# Nanobody substitutions against ribosomal protein uS8

The target is small ribosomal subunit protein uS8 from the Patescibacteria group: MTDPLADLLIRIKNAQSSKHKTTLVPYSRLKESLVKILITNNYLTDYQVEGNQAAEKNLNLTLKYVRKQPAVAQIKRISKPGVRHYVNQFNIKKLTIGRGLVIISTSQGMMTAKEARKQRLGGEIICKIN

The starting nanobody (numbered sequentially, without an antibody scheme): EVQLQASGGGLVQAGGSLRLSCAASGRTNLLFATAWFRQAPGKEREFVTAINLNGGSTSYTDSVKGRFTISRDNAKNTVYLEMNSLKPEDTAVYYCATSKFASAWRSRDPEDFDYWGQGTQVTVSS

Structure prediction before any mutation:
């Protein structure tokens, strides 16, 4: 099974390490949702959907640097194919009190742990970004 | 830097129909949700309906389920509210609002919406 979210995160990390201003990632709705969350939380600058309407659409990401350093300092994958990690609505608070951004996949879509807590949702812990 | 223009309100008799529009301009690519709220005279602003701009999932307050339908035209950056079987209790100023938060289409909390339109008056006479 391909892990499209891992692919997205790896492409962002590699492009930042090479100090690129932008990077292209194959389009998916799941990737677009994560990208929007990253931009809203100041880890990326912007994005555009590019390409023909066939299956060849791309996300063109504008990377973000703070004091010439990548805005994405670390990425920790929590759930992987074959090793999934979940949190229920009662324990999600623990994920909201540390530094960094925790991303949860819930029955109502991908969101931050803080958003999931407000909505009283649990879900799969996707990643933590610092 | 998102601007919203709400339109389509008016006077209609009970049982009638109206279609509201909420056109968005500016930096719309970051938006996750659009919602309609309404405010009747002397009452607090209340949630009516919302749509997830990525997947099209919808949420409705109980009093409008089956009568109102929210929809989206991605090409025009416009969200519509089809209001059928209108009742005098539906009389209010209707506001559209949008959010950058992934959970907002389910939230019903006005504070989860970042940008607001000016409102359009809907009046339903008996």
């Amino acid at each position: 099974m391909t892990d499209p979210l891992a692919d997205l995160l790896i492409r962002i990390k590699n492009a930042q390490s090479s100090k690129h201003k932008t990077t292209l990632v194959p389009y998916s709705r799941l990737k677009e949702s994560l990208v929007k969350i990253l931009i809203t939380n100041n880890y990326l600058t912007d994005y555009q959907v590019e390409g023909n309407q066939a299956a060849e659409k791309n996300l063109n990401l504008t990377l973000k640097y703070v004091r010439k350093q990548p805005a994405v300092a670390q990425i920790k994958r929590i759930s992987k194919p074959g090793v999934r990690h979940y949190v229920n609505q009662f324990n999600i608070k623990k994920l909201t009190i540390g530094r960094g951004l925790v991303i949860i996949s819930t029955s109502q879509g991908m969101m931050t742990a803080k958003e999931a807590r407000k909505q009283r949702l649990g879900g799969e812990i996707i990643c933590k970004i610092n | 830097e998102v601007q919203l223009q709400a339109s389509g309100g008016g006077l209609v008799q009970a049982g009638g129909s109206l279609r509201l529009s909420c056109a968005a301009s500016g930096r719309t690519n970051l938006l996750f949700a659009t919602a309609w709220f309404r405010q009747a005279p002397g009452k607090e602003r209340e949630f009516v309906t919302a749509i997830n701009l990525n997947g099209g999932s919808t949420s409705y307050t109980d009093s409008v389920k089956g009568r109102f339908t929210i929809s989206r035209d991605n090409a025009k950056n416009t969200v519509y509210l089809e209001m059928n079987s209108l009742k005098p209790e539906d009389t209010a100023v209707y506001y559209c609002a949008t959010s950058k938060f992934a959970s907002a289409w389910r939230s019903r909390d006005p504070e989860d919406f970042d940008y607001w339109g000016q409102g359009t008056q809907v009046t339903v006479s008996s």

All structures and binding outcomes here are computed predictions, and none has been checked by experiment.

## Mutant 1: p.Ala102Gly

This substitution removes a methyl group from the binder's CDR3. The starting design has no reliable docked position, so Ala102's contacts are unknown.

After p.Ala102Gly, the binder is predicted to bind more loosely, and the start remains the current lead. The mutant cannot be placed reliably either. Glycine may make the loop too flexible, but there are no contacts to check that against.

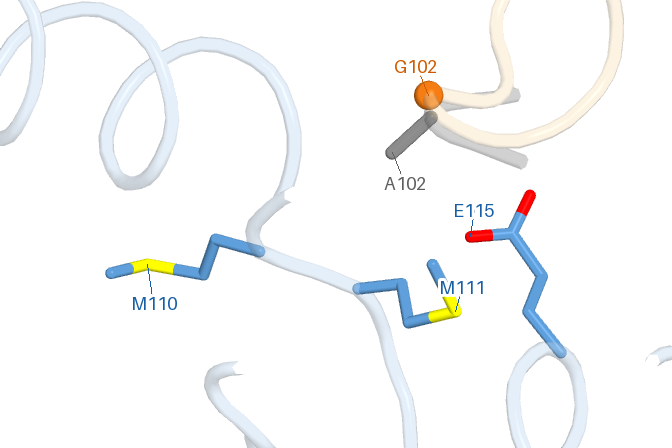
Binder p.Ala102Gly, with the old side chain in gray, the new one in orange, and target Met110, Met111 and Glu115 in blue. In every panel, a dashed line is a polar contact in that particular model; some don't hold up in repeat predictions, and the text doesn't count them.

## Mutant 2: p.Asn29His

Asn29 sits in CDR1 and likewise has no contacts that can be assigned.

Benchmarked against the current lead, p.Asn29His ranks higher for predicted binding and is carried forward. The complex now has a well-defined arrangement: His29 hydrogen-bonds to target Asp46, lies against target Tyr47 and makes a backbone hydrogen bond with it. The imidazole plausibly suits this spot because it offers both polar atoms and a small, flat ring.

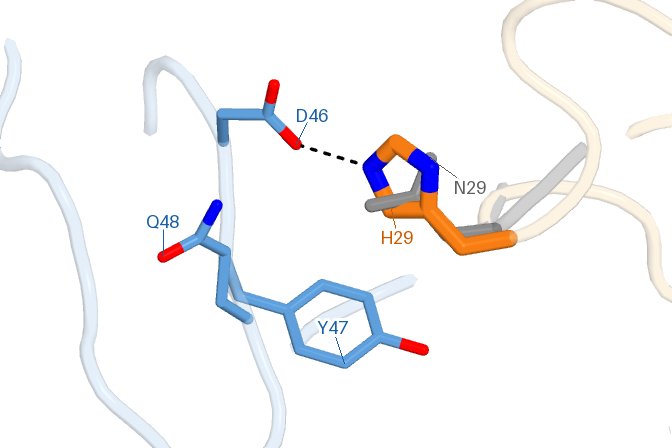
Binder p.Asn29His with target Asp46, Tyr47 and Gln48.

## Mutant 3: p.Arg27Ser

In the current lead, CDR1 Arg27 forms a salt bridge with target Asp46.

Relative to that lead, p.Arg27Ser makes a poorer predicted binder, so arginine stays. The mutant has no dependable binding mode. Serine is short and neutral, and losing the charge pair probably loosens CDR1's hold on this target strand.

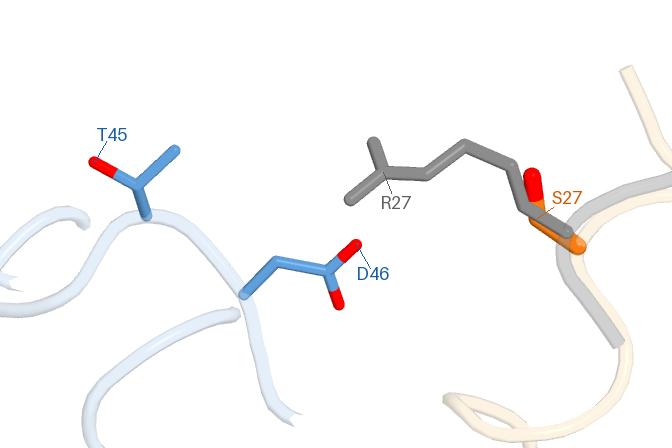
Binder p.Arg27Ser with target Thr45 and Asp46.

## Mutant 4: p.Trp105Tyr

Trp105, in CDR3, only grazes target Gln108. Tyrosine is a smaller aromatic.

With p.Trp105Tyr, the binder is expected to bind much more loosely, and tryptophan is kept. The docking becomes uncertain. So faint a contact hardly explains the drop, though the indole may help hold CDR3 in shape.

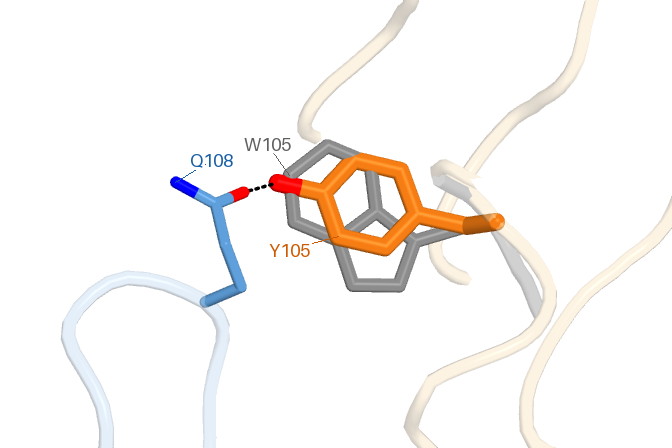
Binder p.Trp105Tyr with target Gln108.

## Mutant 5: p.Ser107Ile

CDR3 Ser107 makes marginal contact with target Gln119.

Compared with the current lead, p.Ser107Ile ranks lower for predicted binding and is dropped. No trustworthy complex emerges. A branched hydrophobic side chain may fit poorly at this polar edge of the site.

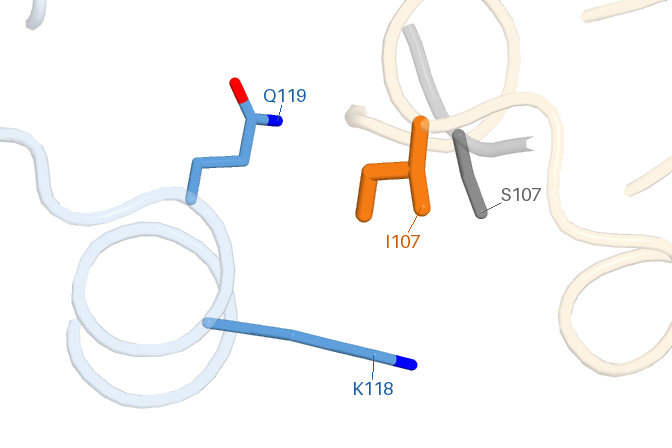
Binder p.Ser107Ile with target Lys118 and Gln119.

## Mutant 6: p.Ser107Asp

The same serine, lightly touching target Gln119, now gives way to a negative charge.

Relative to the current lead, p.Ser107Asp yields a far poorer binder in the prediction, and serine stays. Again the binder has no settled position. Target Lys118 is nearby, but any attraction may be outweighed by crowding of the loop or repulsion from the binder's own Asp109.

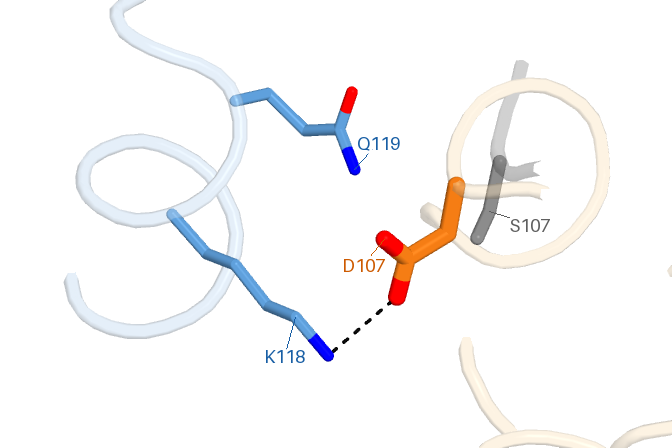
Binder p.Ser107Asp with target Lys118 and Gln119.

## Mutant 7: p.Asn54Tyr

Asn54, in CDR2, hydrogen-bonds to Lys36 on a target helix.

After p.Asn54Tyr, modelled binding is much looser, and the substitution is discarded. The mutant cannot be docked with confidence. The large ring probably fails to fit where the short amide meets the lysine.

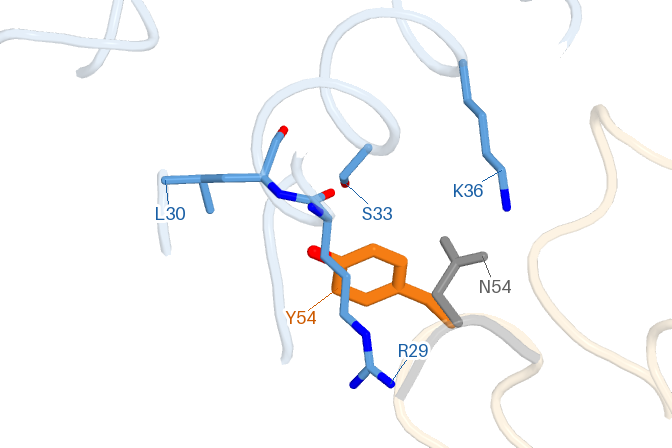
Binder p.Asn54Tyr with target Arg29, Leu30, Ser33 and Lys36.

## Mutant 8: p.Asn54Asp

Here the amide that hydrogen-bonds to target Lys36 becomes a carboxylate of nearly the same shape.

Set against the current lead, p.Asn54Asp ranks higher for predicted binding, so the lead becomes p.Asn29His/p.Asn54Asp. Asp54 forms a salt bridge with target Lys36. The likely benefit is complementary charge without added bulk, on a patch that also carries target Arg29.

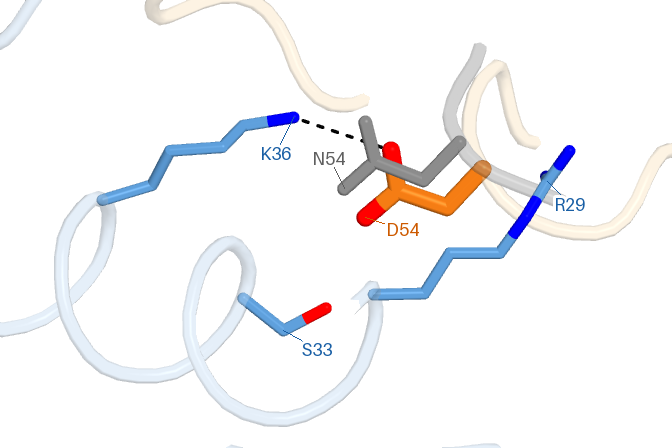
Binder p.Asn54Asp with target Arg29, Ser33 and Lys36.

## Mutant 9: p.Lys100Ser

Lys100, in CDR3, just brushes target Thr40.

Relative to the current lead, p.Lys100Ser gives a weaker predicted binder and is not kept. Serine retains the faint contact, but neighboring binder Phe101 stops packing against target Glu115. This suggests that the lysine helps position the loop.

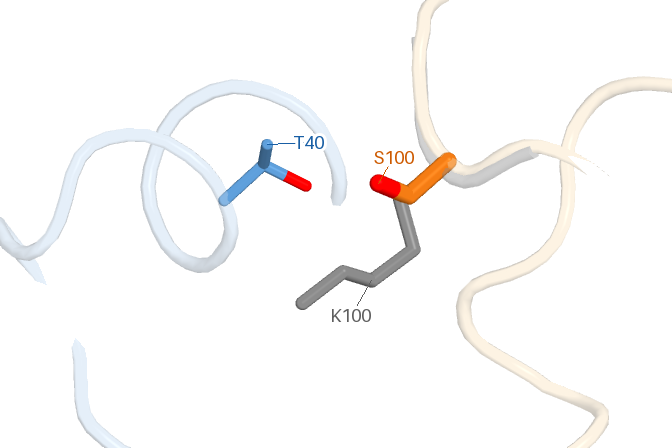
Binder p.Lys100Ser with target Thr40.

## Mutant 10: p.His29Trp

CDR1 His29 hydrogen-bonds to target Asp46 and rests on target Tyr47, with which it also shares hydrogen bonds involving the backbone.

After p.His29Trp, the binder is predicted to bind far more loosely, so histidine remains. The defined binding mode disappears. Aromatic character alone seems insufficient: the indole is probably too large to reproduce histidine's hydrogen-bond geometry, while the original asparagine is polar but has no ring.

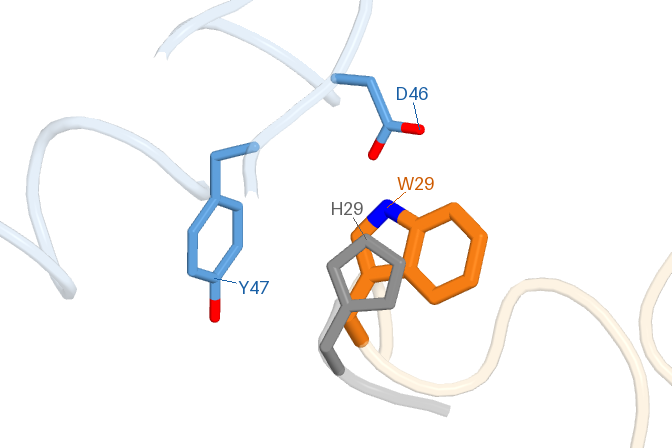
Binder p.His29Trp with target Asp46 and Tyr47.

## Mutant 11: p.Ser99Arg

Ser99 lies near the base of CDR3 and has no persistent contact with the target.

Benchmarked against the current lead, p.Ser99Arg ranks far lower for computed binding and is rejected. Arginine finds no steady partner either, and three contacts vanish elsewhere: the backbone hydrogen bond from binder Leu31 to target Lys36, the packing of binder Phe32 against target Ile37, and that of binder Ala102 against target Met111. A long, charged side chain here probably displaces both CDR1 and CDR3.

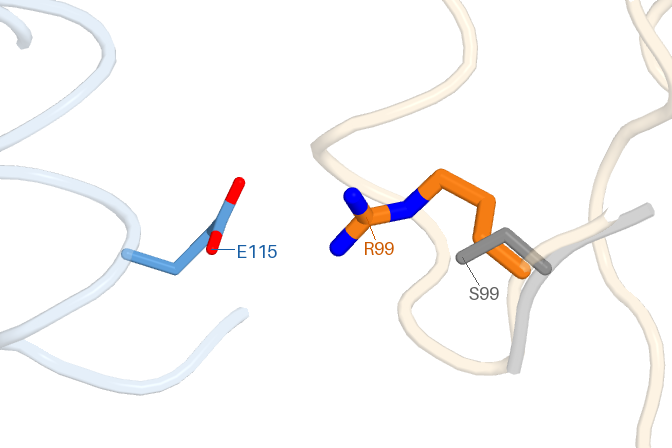
Binder p.Ser99Arg with target Glu115.

## Mutant 12: p.Phe32Tyr

CDR1 Phe32 nestles against target Lys36 and Ile37. Tyrosine adds a hydroxyl at the ring's tip.

Relative to the current lead, p.Phe32Tyr makes a much poorer predicted binder, and phenylalanine stays. The mutant's placement is unreliable. The hydroxyl may clash with the helix or be buried beside the isoleucine without a hydrogen-bond partner.

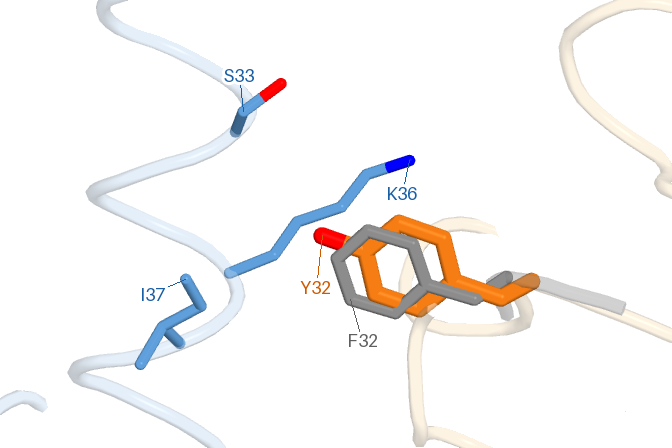
Binder p.Phe32Tyr with target Ser33, Lys36 and Ile37.

## Mutant 13: p.Phe101Leu

Phe101, in CDR3, lies against target Thr40 and Glu115.

After p.Phe101Leu, the binder is predicted to bind much more tightly, and the current lead becomes p.Asn29His/p.Asn54Asp/p.Phe101Leu. Leucine keeps the packing against target Glu115 and gives up Thr40, so its own contacts do not explain the gain. Perhaps a smaller hydrophobic side chain lets the rest of CDR3 seat better.

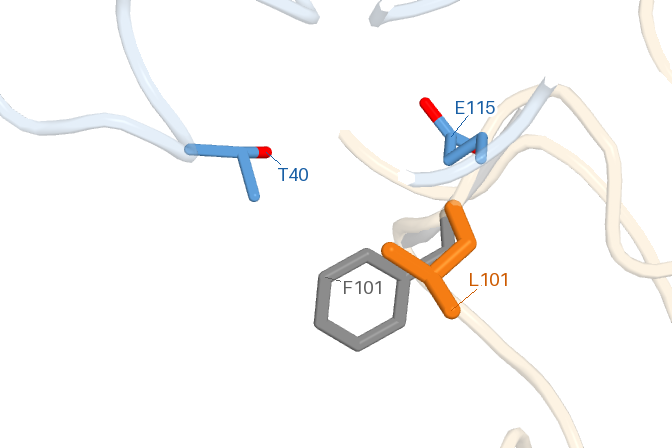
Binder p.Phe101Leu with target Thr40 and Glu115.

## Mutant 14: p.Leu31Gln

CDR1 Leu31 engages target Lys36 through a backbone hydrogen bond.

Compared with the current lead, p.Leu31Gln ranks far lower for predicted binding and is dropped. Glutamine keeps that hydrogen bond, leaving the loss unexplained by target contacts. Leucine may support CDR1 through hydrophobic packing within the nanobody.

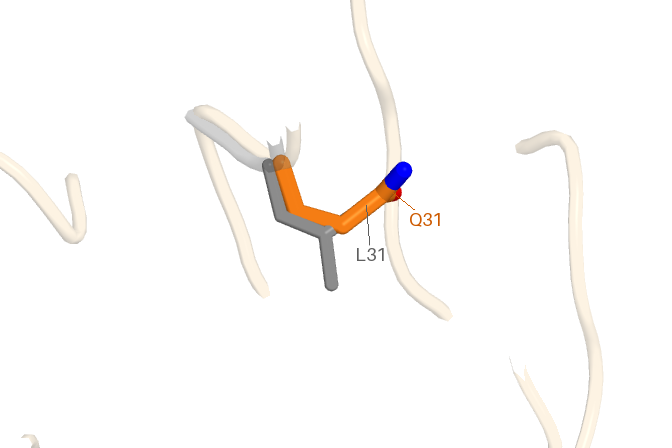
Binder p.Leu31Gln, with no target residue near enough to be drawn.

## Mutant 15: p.Asp112Ser

Asp112, late in CDR3, forms a salt bridge with target Lys118.

Relative to the current lead, p.Asp112Ser produces a far weaker binder in the model, so aspartate is retained. Serine makes only glancing contact with the lysine. The simplest reading is that the charge pair matters and a neutral hydroxyl cannot replace it.

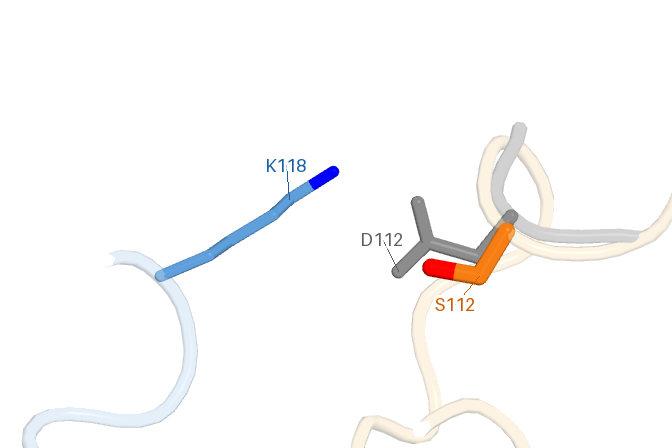
Binder p.Asp112Ser with target Lys118.

## Mutant 16: p.Ser107Asn

CDR3 Ser107 still only skims target Gln119. Asparagine is neutral, polar and somewhat larger.

With p.Ser107Asn, binding is expected to be much looser, and the lead is unchanged. Asparagine does gain a hydrogen bond to target Gln119. However, binder Asp109 loses its salt bridge with target Lys118, and binder Phe32 no longer packs against target Ser33. Since hydrophobic, acidic and neutral polar replacements all fare worse, serine's small size is probably what the loop needs.

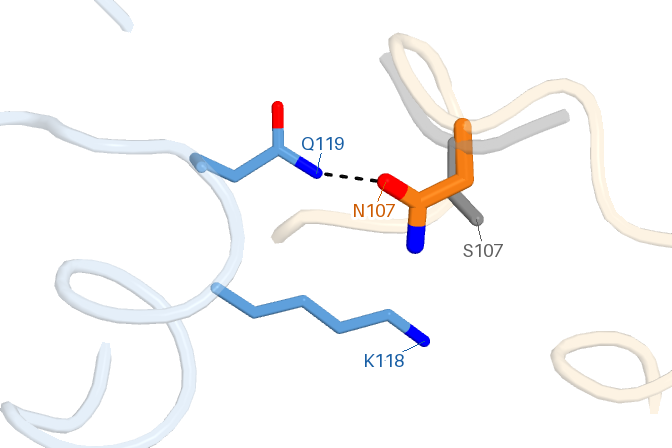
Binder p.Ser107Asn with target Lys118 and Gln119.

## Mutant 17: p.Trp105Thr

This exchanges CDR3 Trp105, with its slight touch on target Gln108, for a small, branched residue.

Benchmarked against the current lead, p.Trp105Thr ranks far lower for predicted binding and is set aside. Threonine has no lasting target contact. Binder Arg106 also loses its hydrogen bond to target Gln119, and binder Asp109 its salt bridge with target Lys118. Together with the tyrosine result, this suggests that the full indole braces CDR3 so that its neighbors can reach their partners.

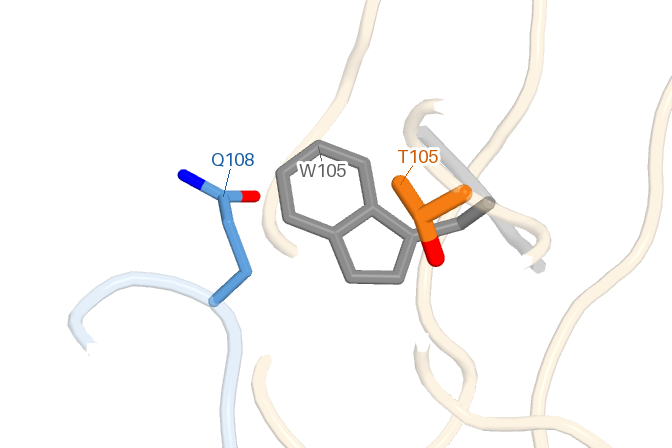
Binder p.Trp105Thr with target Gln108.

## Mutant 18: p.Asp54Leu

In the current lead's model, CDR2 Asp54 hydrogen-bonds to target Ser33, in place of its earlier pairing with target Lys36.

Relative to that lead, p.Asp54Leu makes a poorer predicted binder, and aspartate stays. Leucine leans against target Arg29 and Ser33, while binder Ala102 gains packing against target Ile37. The added packing apparently does not make up for losing a hydrogen bond and a negative charge beside a basic patch.

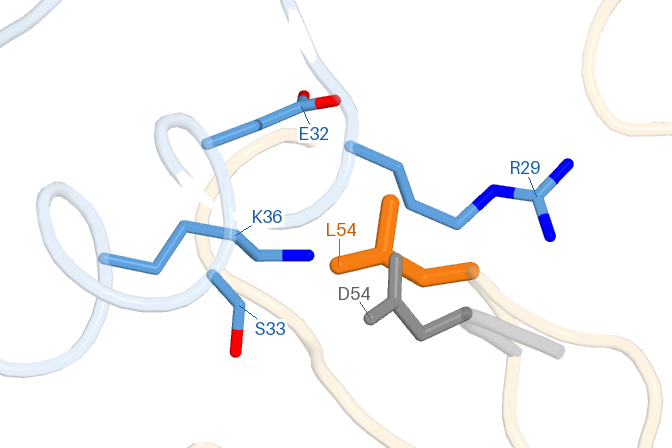
Binder p.Asp54Leu with target Arg29, Glu32, Ser33 and Lys36.

## The final design: p.Asn29His/p.Asn54Asp/p.Phe101Leu

The best design overall is mutant 13, which carries one substitution in each CDR. It ranks far above the start for predicted binding, and its interface is modelled with confidence.

Its sequence is: EVQLQASGGGLVQAGGSLRLSCAASGRTHLLFATAWFRQAPGKEREFVTAINLDGGSTSYTDSVKGRFTISRDNAKNTVYLEMNSLKPEDTAVYYCATSKLASAWRSRDPEDFDYWGQGTQVTVSS

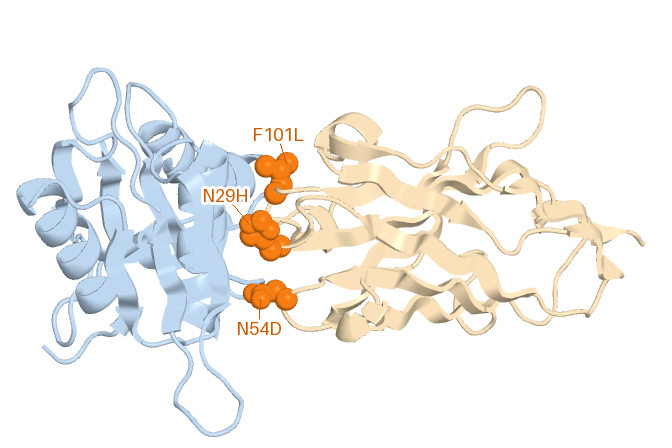
The whole final complex, with the target in pale blue, the binder in pale orange and the side chains that differ from the start as orange spheres.

## What this target wants from a binder

Along the target strand carrying Asp46 and Tyr47, the predictions favor a positive charge and a compact, hydrogen-bonding ring, supplied by binder Arg27 and His29. Binder Leu30 adds packing against target Ile39 and Tyr47.

On the target helix bearing Ser33, Lys36 and Ile37, they favor phenylalanine over tyrosine at binder position 32, and a short acidic side chain at binder position 54 over asparagine, leucine or tyrosine.

Around target Glu115, leucine is strongly preferred to phenylalanine at binder position 101. Binder Ala102 and Ser103 pack against target Met111 and hydrogen-bond to target Glu115, while binder Arg106 hydrogen-bonds to target Gln119. Target Lys118 takes two acidic partners, binder Asp109 and Asp112. The roles of binder Leu30, Ser103, Arg106 and Asp109 rest on modelled contacts alone, since none is substituted here.

The predictions also favor keeping binder Leu31, Ser99, Lys100, Trp105 and Ser107, whose side chains touch the target little but probably shape the loops. Avoid enlarging those serines, shrinking the tryptophan, or removing the charges at binder positions 27 and 112. Judge any new contact by what happens across the whole interface, because a hydrogen bond gained at one position can come with a salt bridge lost at another.